# An antibody Fv against an N-acetyltransferase

An arginine stands out among the largely nonpolar residues of this site on an N-acetyltransferase from the Bacteroidota/Chlorobiota group. Every structure here is computed, and the effect of each swap is inferred from a model of the interface rather than measured.

Target sequence, possibly a single domain: MADYPIRNNPEKKRFELSLDGRIAFVDYILLPTRIIYTHTDVPPALEGRGVGSALARHVLDFAREQGLSVQPLCPFIASYMRRHREEYEDLLAPGFRI

Starting binder: VH: QVQLQESGAEVMKPGASVKISCKATGYSITDGPMEWMKQRPGGGLEYIGEIVPGKGKTYYNEKFKGKATFTADTSSNTAYMQLSSLTSEDSAVYYCAREEYLVFYWGQGTTLTVSS VL: DIELTQSPATLSVTPGDSVSLSCRASQSISSALHWYQQKSHEPPRLLIKYASESLSGIPSRFSGSGSGTDFTLSINSVETEDFGMYFCGQGYDTPFTFGGGTKLEIK

Binder residues carry H: or L: for the heavy or light chain, and target residues have no prefix. Numbering is sequential along each chain. Each candidate is built on, and compared with, the best design so far.

At the outset, the arginine, R34, forms salt bridges with H:E35, H:E50 and H:E99.

## The aromatic contacts and their neighbors

What does H:Y101D do to affinity for the target? It lowers the predicted affinity. The tyrosine in CDR-H3 lies against Q71, L73 and F96, and with aspartate the model finds no reliable pose. A short, charged side chain is probably a poor cover for this mostly greasy patch.

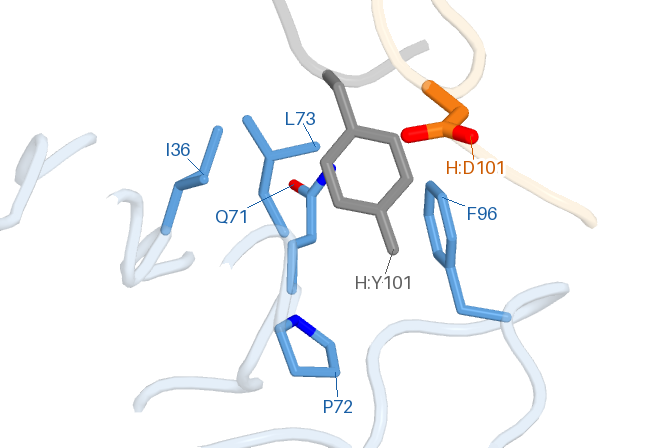
H:Y101D laid onto the earlier design's pose near I36, Q71, L73 and F96, with the old side chain gray, the new one orange and target residues blue. Each close-up shows one of several predicted models, with close polar atoms joined by dashes; the text counts only contacts that most of the models share.

Is L:Y92W likely to strengthen binding? No, it probably weakens it. This CDR-L3 tyrosine only grazes E11, K12, K13 and I29. The tryptophan candidate cannot be placed with confidence, and such light contacts do not explain why.

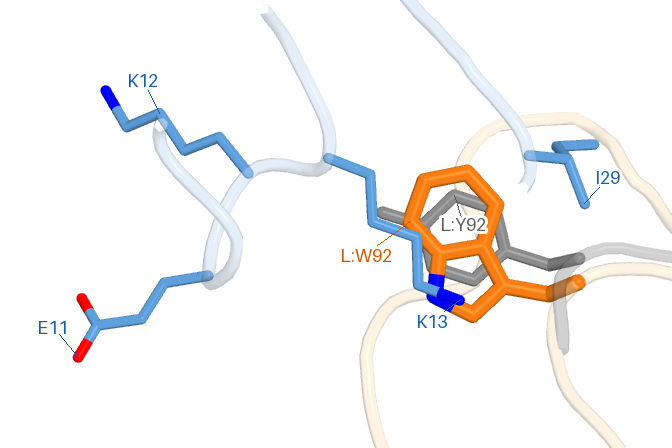
L:Y92W beside E11, K12, K13 and I29.

Assume H:D31N and H:Y59I are introduced. Is binding predicted to drop? Yes, it is. H:D31 in CDR-H1 brushes P94 and G95, while H:Y59 in CDR-H2 rests on P32. The new pose is uncertain. Aromatic rings pack well against proline, so losing the tyrosine may matter, but neither swap is tested alone.

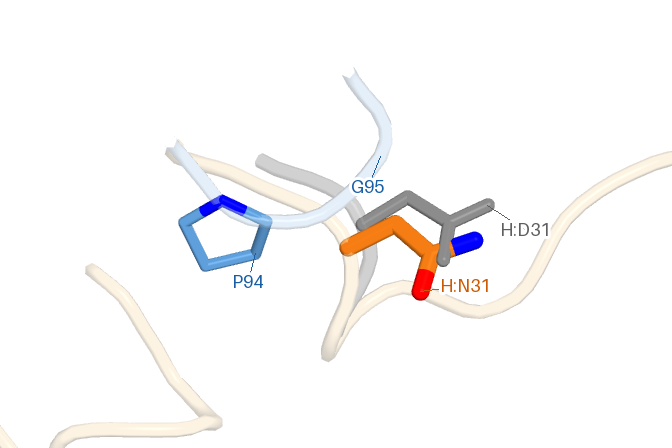
H:D31N laid onto the earlier design's pose near P94 and G95.

Is this binder improved by H:L102Y with L:Y92F? It appears not; predicted binding worsens, and no dependable pose emerges. H:L102 in CDR-H3 fits against I29 and I36, where tyrosine may be too bulky. The other swap removes a hydroxyl from a light contact, and the two effects cannot be separated.

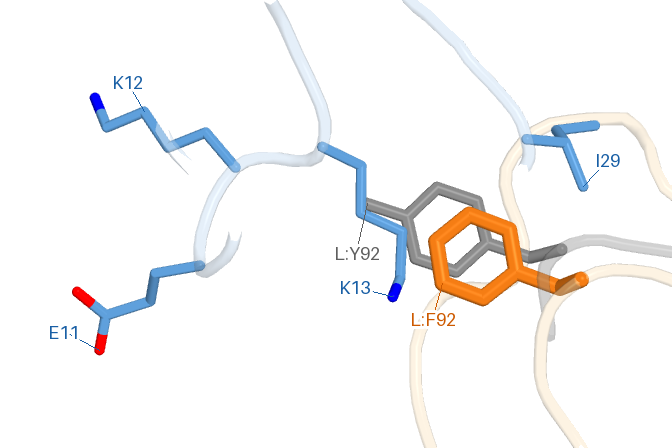
L:Y92F beside E11, K12, K13 and I29.

## CDR-L3 and the surface from K13 to R34

Does L:G91L compromise binding? Yes, in the prediction it does. The glycine just reaches I29, and leucine leaves the docking unresolved. The loop may lack room for a side chain, or may need glycine's backbone freedom.

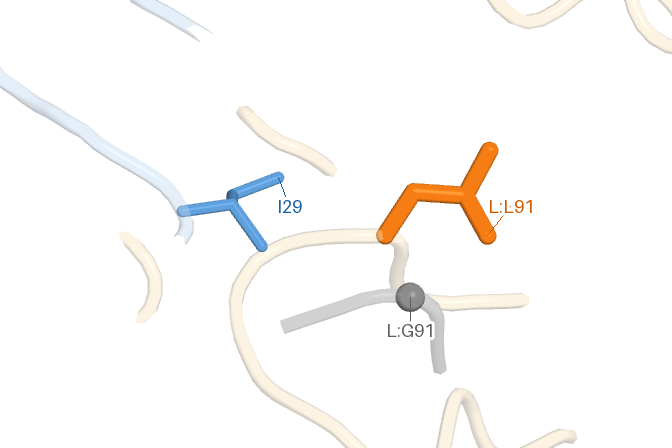
L:G91L next to I29.

What does L:D93R do to affinity? It is predicted to lower it. The aspartate lies against K13 and forms a salt bridge with it. Arginine gives no trustworthy pose, plausibly because it brings a positive charge toward the lysine.

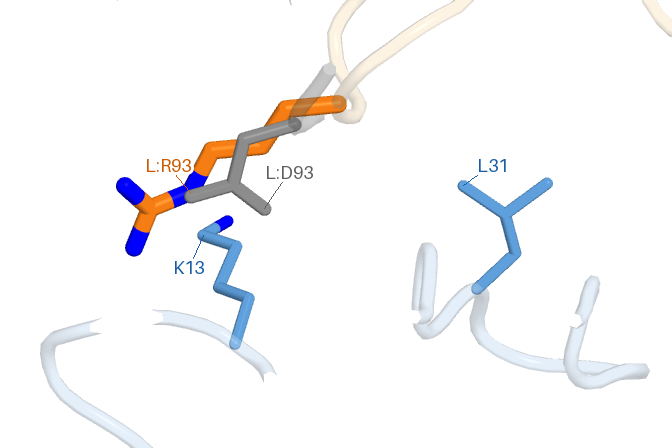
L:D93R near K13 and L31.

Are H:T58I and L:F96E together likely to strengthen binding? Yes, likely, and both are carried forward. H:58 in CDR-H2 has no lasting target contact before or after. L:96 gives up its packing on L31 and, as glutamate, sits just within reach of R34.

The pose also shifts. H:E50 now packs against T33, H:E100 meets P94, and H:K57 hydrogen-bonds to the backbone of Q66. H:P33 loses its packing on R34, and L:D93 its packing on K13, though that salt bridge survives. The gain may come from this reseating, and neither swap can claim it alone.

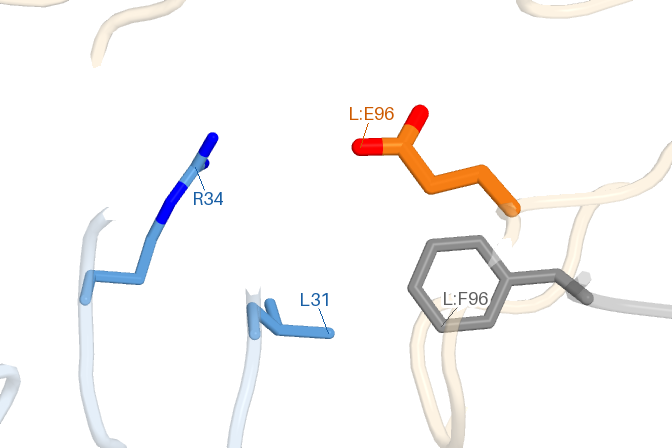
L:F96E near L31 and R34.

Assume L:D93E is introduced. Is binding predicted to drop? Yes, it is. Aspartate pairs with K13, but the glutamate candidate has no convincing pose. The charge is unchanged, so the extra methylene may fit poorly in the loop as it stands.

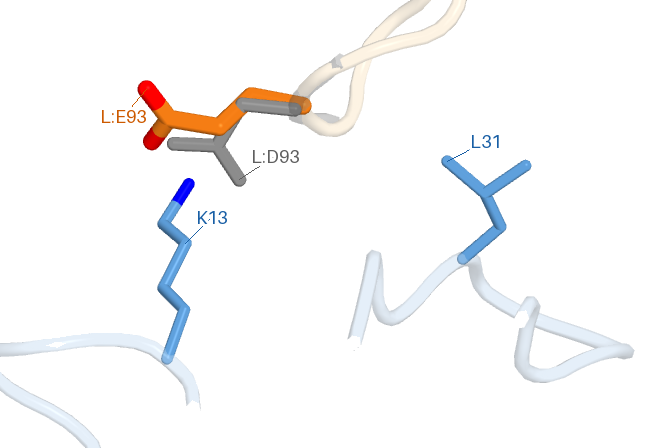
L:D93E near K13 and L31.

## The charged contacts

Is this binder improved by H:E35D with H:E100H? It appears not; predicted binding worsens sharply, with no settled pose. A shorter acid at H:35 in CDR-H1 may fall short of its salt bridge to R34, and histidine may disturb the packing of H:100 on P94. Either or both could be responsible.

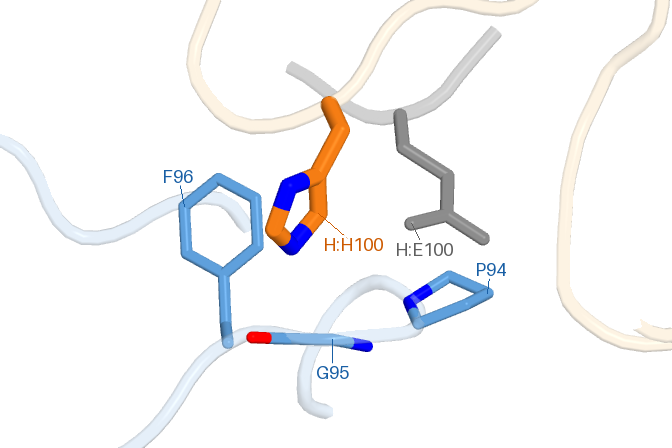
H:E100H beside P94, G95 and F96.

Do H:K57D and H:Y101M compromise binding? Yes, severely, according to the model, which cannot place the candidate reliably. H:K57 donates a hydrogen bond to the Q66 backbone and lies against G67, and aspartate cannot act as that donor. Methionine also removes the ring covering L73 and F96, so the cause is not isolated.

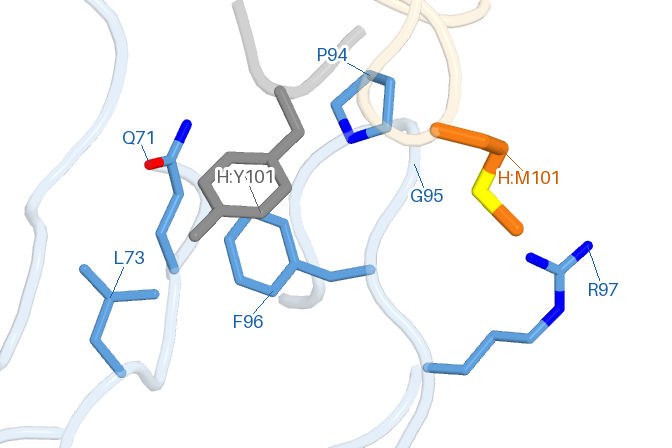
H:Y101M laid onto the earlier design's pose near Q71, L73, P94 and F96.

What does L:D93M do to affinity? It greatly lowers the predicted affinity and leaves the pose in doubt. Methionine cannot replace the salt bridge to K13. This suggests that the negative charge matters, although the glutamate candidate shows that charge alone is not enough.

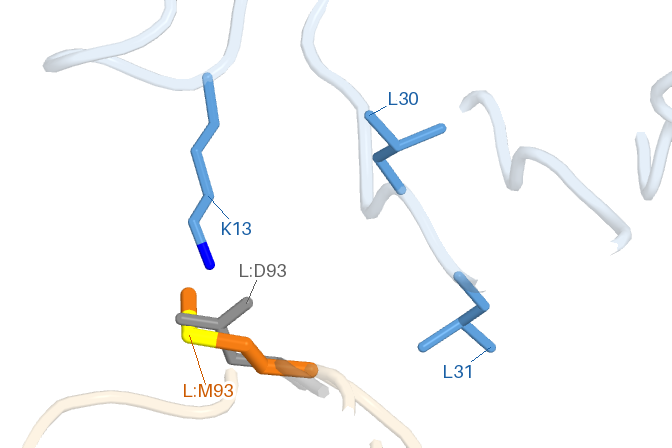
L:D93M laid onto the earlier design's pose near K13, L30 and L31.

Is L:D93E with L:T94A likely to strengthen binding? Yes, likely by a wide margin, and both swaps are kept. L:E93 retains the salt bridge and adds packing against K13, while L:A94 rests on P32 as threonine did.

Since L:D93E alone is predicted to weaken binding, the alanine makes the difference in this pairing. Removing threonine's branched side chain may let the loop settle so that the longer acid fits. The alanine is not tested beside aspartate.

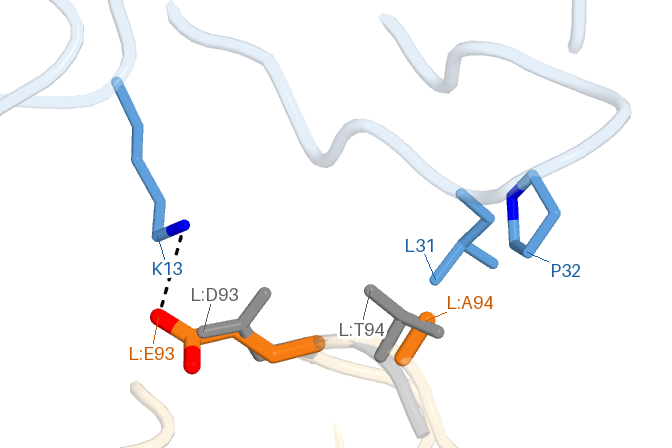
L:D93E and L:T94A with K13, L31 and P32.

## Around L73, P32 and R34

Assume H:Y101L is introduced. Is binding predicted to drop? Yes, it is. Tyrosine covers L73 and F96, whereas leucine touches G95 and F96 and loses L73. Being nonpolar seems insufficient here, and the ring's reach probably counts.

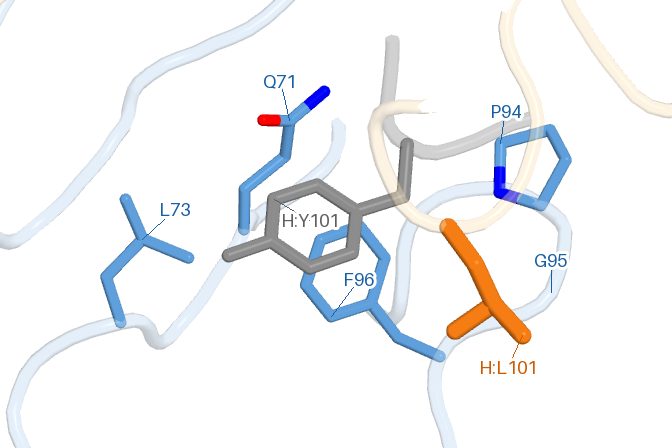
H:Y101L among Q71, L73, P94, G95 and F96.

Is this binder improved by H:K55D with L:A94T? It appears not; predicted binding is much worse, and the docking becomes unreliable. H:K55 in CDR-H2 only skims G67, while L:A94 sits on P32. Restoring threonine recreates the unfavorable pairing with L:E93, though the charge reversal at H:55 may contribute too.

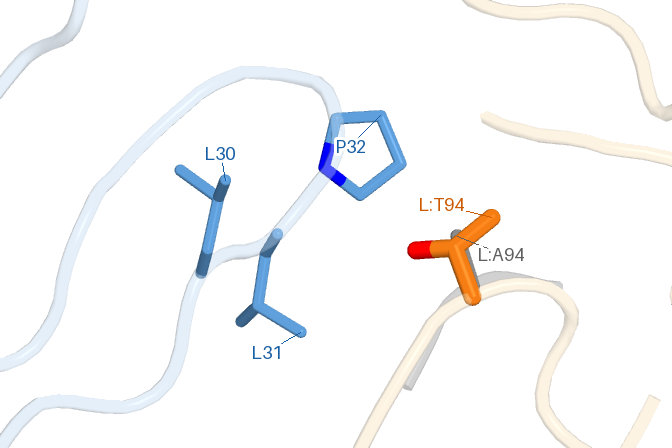
L:A94T near L30, L31 and P32.

Does L:Y50R compromise binding? Yes, the predicted loss is large. This CDR-L2 tyrosine packs against L73, and arginine yields no credible pose. A flexible, charged side chain is probably a poor substitute for a flat ring against leucine.

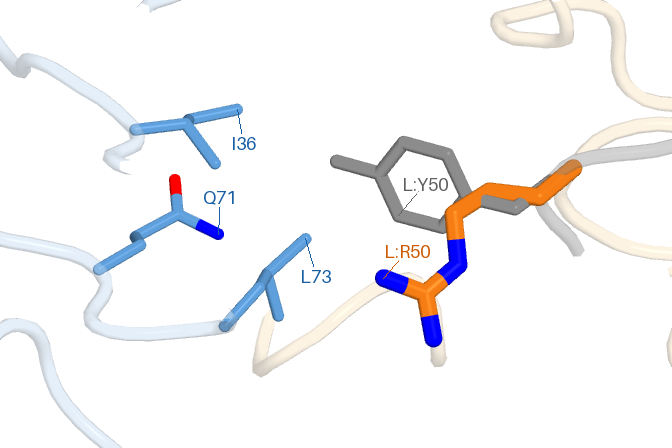
L:Y50R near I36, Q71 and L73.

What does H:E99R do to affinity? It raises the predicted affinity, and the swap is kept. In CDR-H3, a salt bridge to R34 gives way to a positive charge close to that same arginine. H:E50 also loses its salt bridge to R34 and L:E93 its packing on K13, while H:Y101 regains contact with Q71.

These contacts do not readily explain the gain. Nearby acids might offset the repulsion, but that is conjecture.

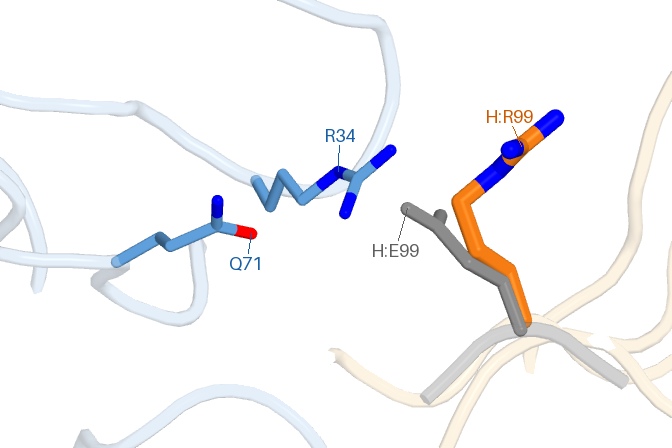
H:E99R beside R34 and Q71.

## What this target wants

The best design overall carries H:T58I, H:E99R, L:D93E, L:T94A and L:F96E. It is predicted to bind far better than the starting binder, and its interface is modelled with confidence.

Final binder: VH: QVQLQESGAEVMKPGASVKISCKATGYSITDGPMEWMKQRPGGGLEYIGEIVPGKGKIYYNEKFKGKATFTADTSSNTAYMQLSSLTSEDSAVYYCARREYLVFYWGQGTTLTVSS VL: DIELTQSPATLSVTPGDSVSLSCRASQSISSALHWYQQKSHEPPRLLIKYASESLSGIPSRFSGSGSGTDFTLSINSVETEDFGMYFCGQGYEAPETFGGGTKLEIK

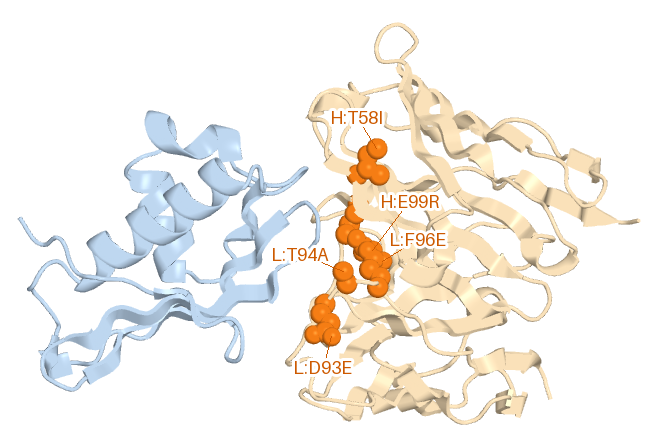
The whole final complex, with the target pale blue, the binder pale orange and side chains that differ from the start as orange spheres.

The predictions favor tyrosines over the patch formed by Q71, L73 and F96. H:Y101 touches all three and makes a backbone hydrogen bond with P94, which H:R98 and H:E100 also pack against. L:Y50 lies on L73 and hydrogen-bonds to Q71.

At K13, they favor an acid at L:93, best as glutamate with a small alanine at L:94 against P32. Beside these, they favor keeping L:G91 and also L:Y92, which ends up against K13 and I29.

CDR-H2 holds the loop around T33. H:Y59 rests on P32, H:E50 and H:V52 meet T33, and H:K57 donates its hydrogen bond to the Q66 backbone. These side chains appear in the favored design, but none is tested alone.

The predictions argue against charged replacements for H:Y101 or L:Y50, leucine at H:101, a basic or nonpolar residue at L:93, and threonine next to L:E93. They do not require every salt bridge to R34, since they prefer arginine to glutamate at H:99, although that unexplained result is no general case for pairing like charges.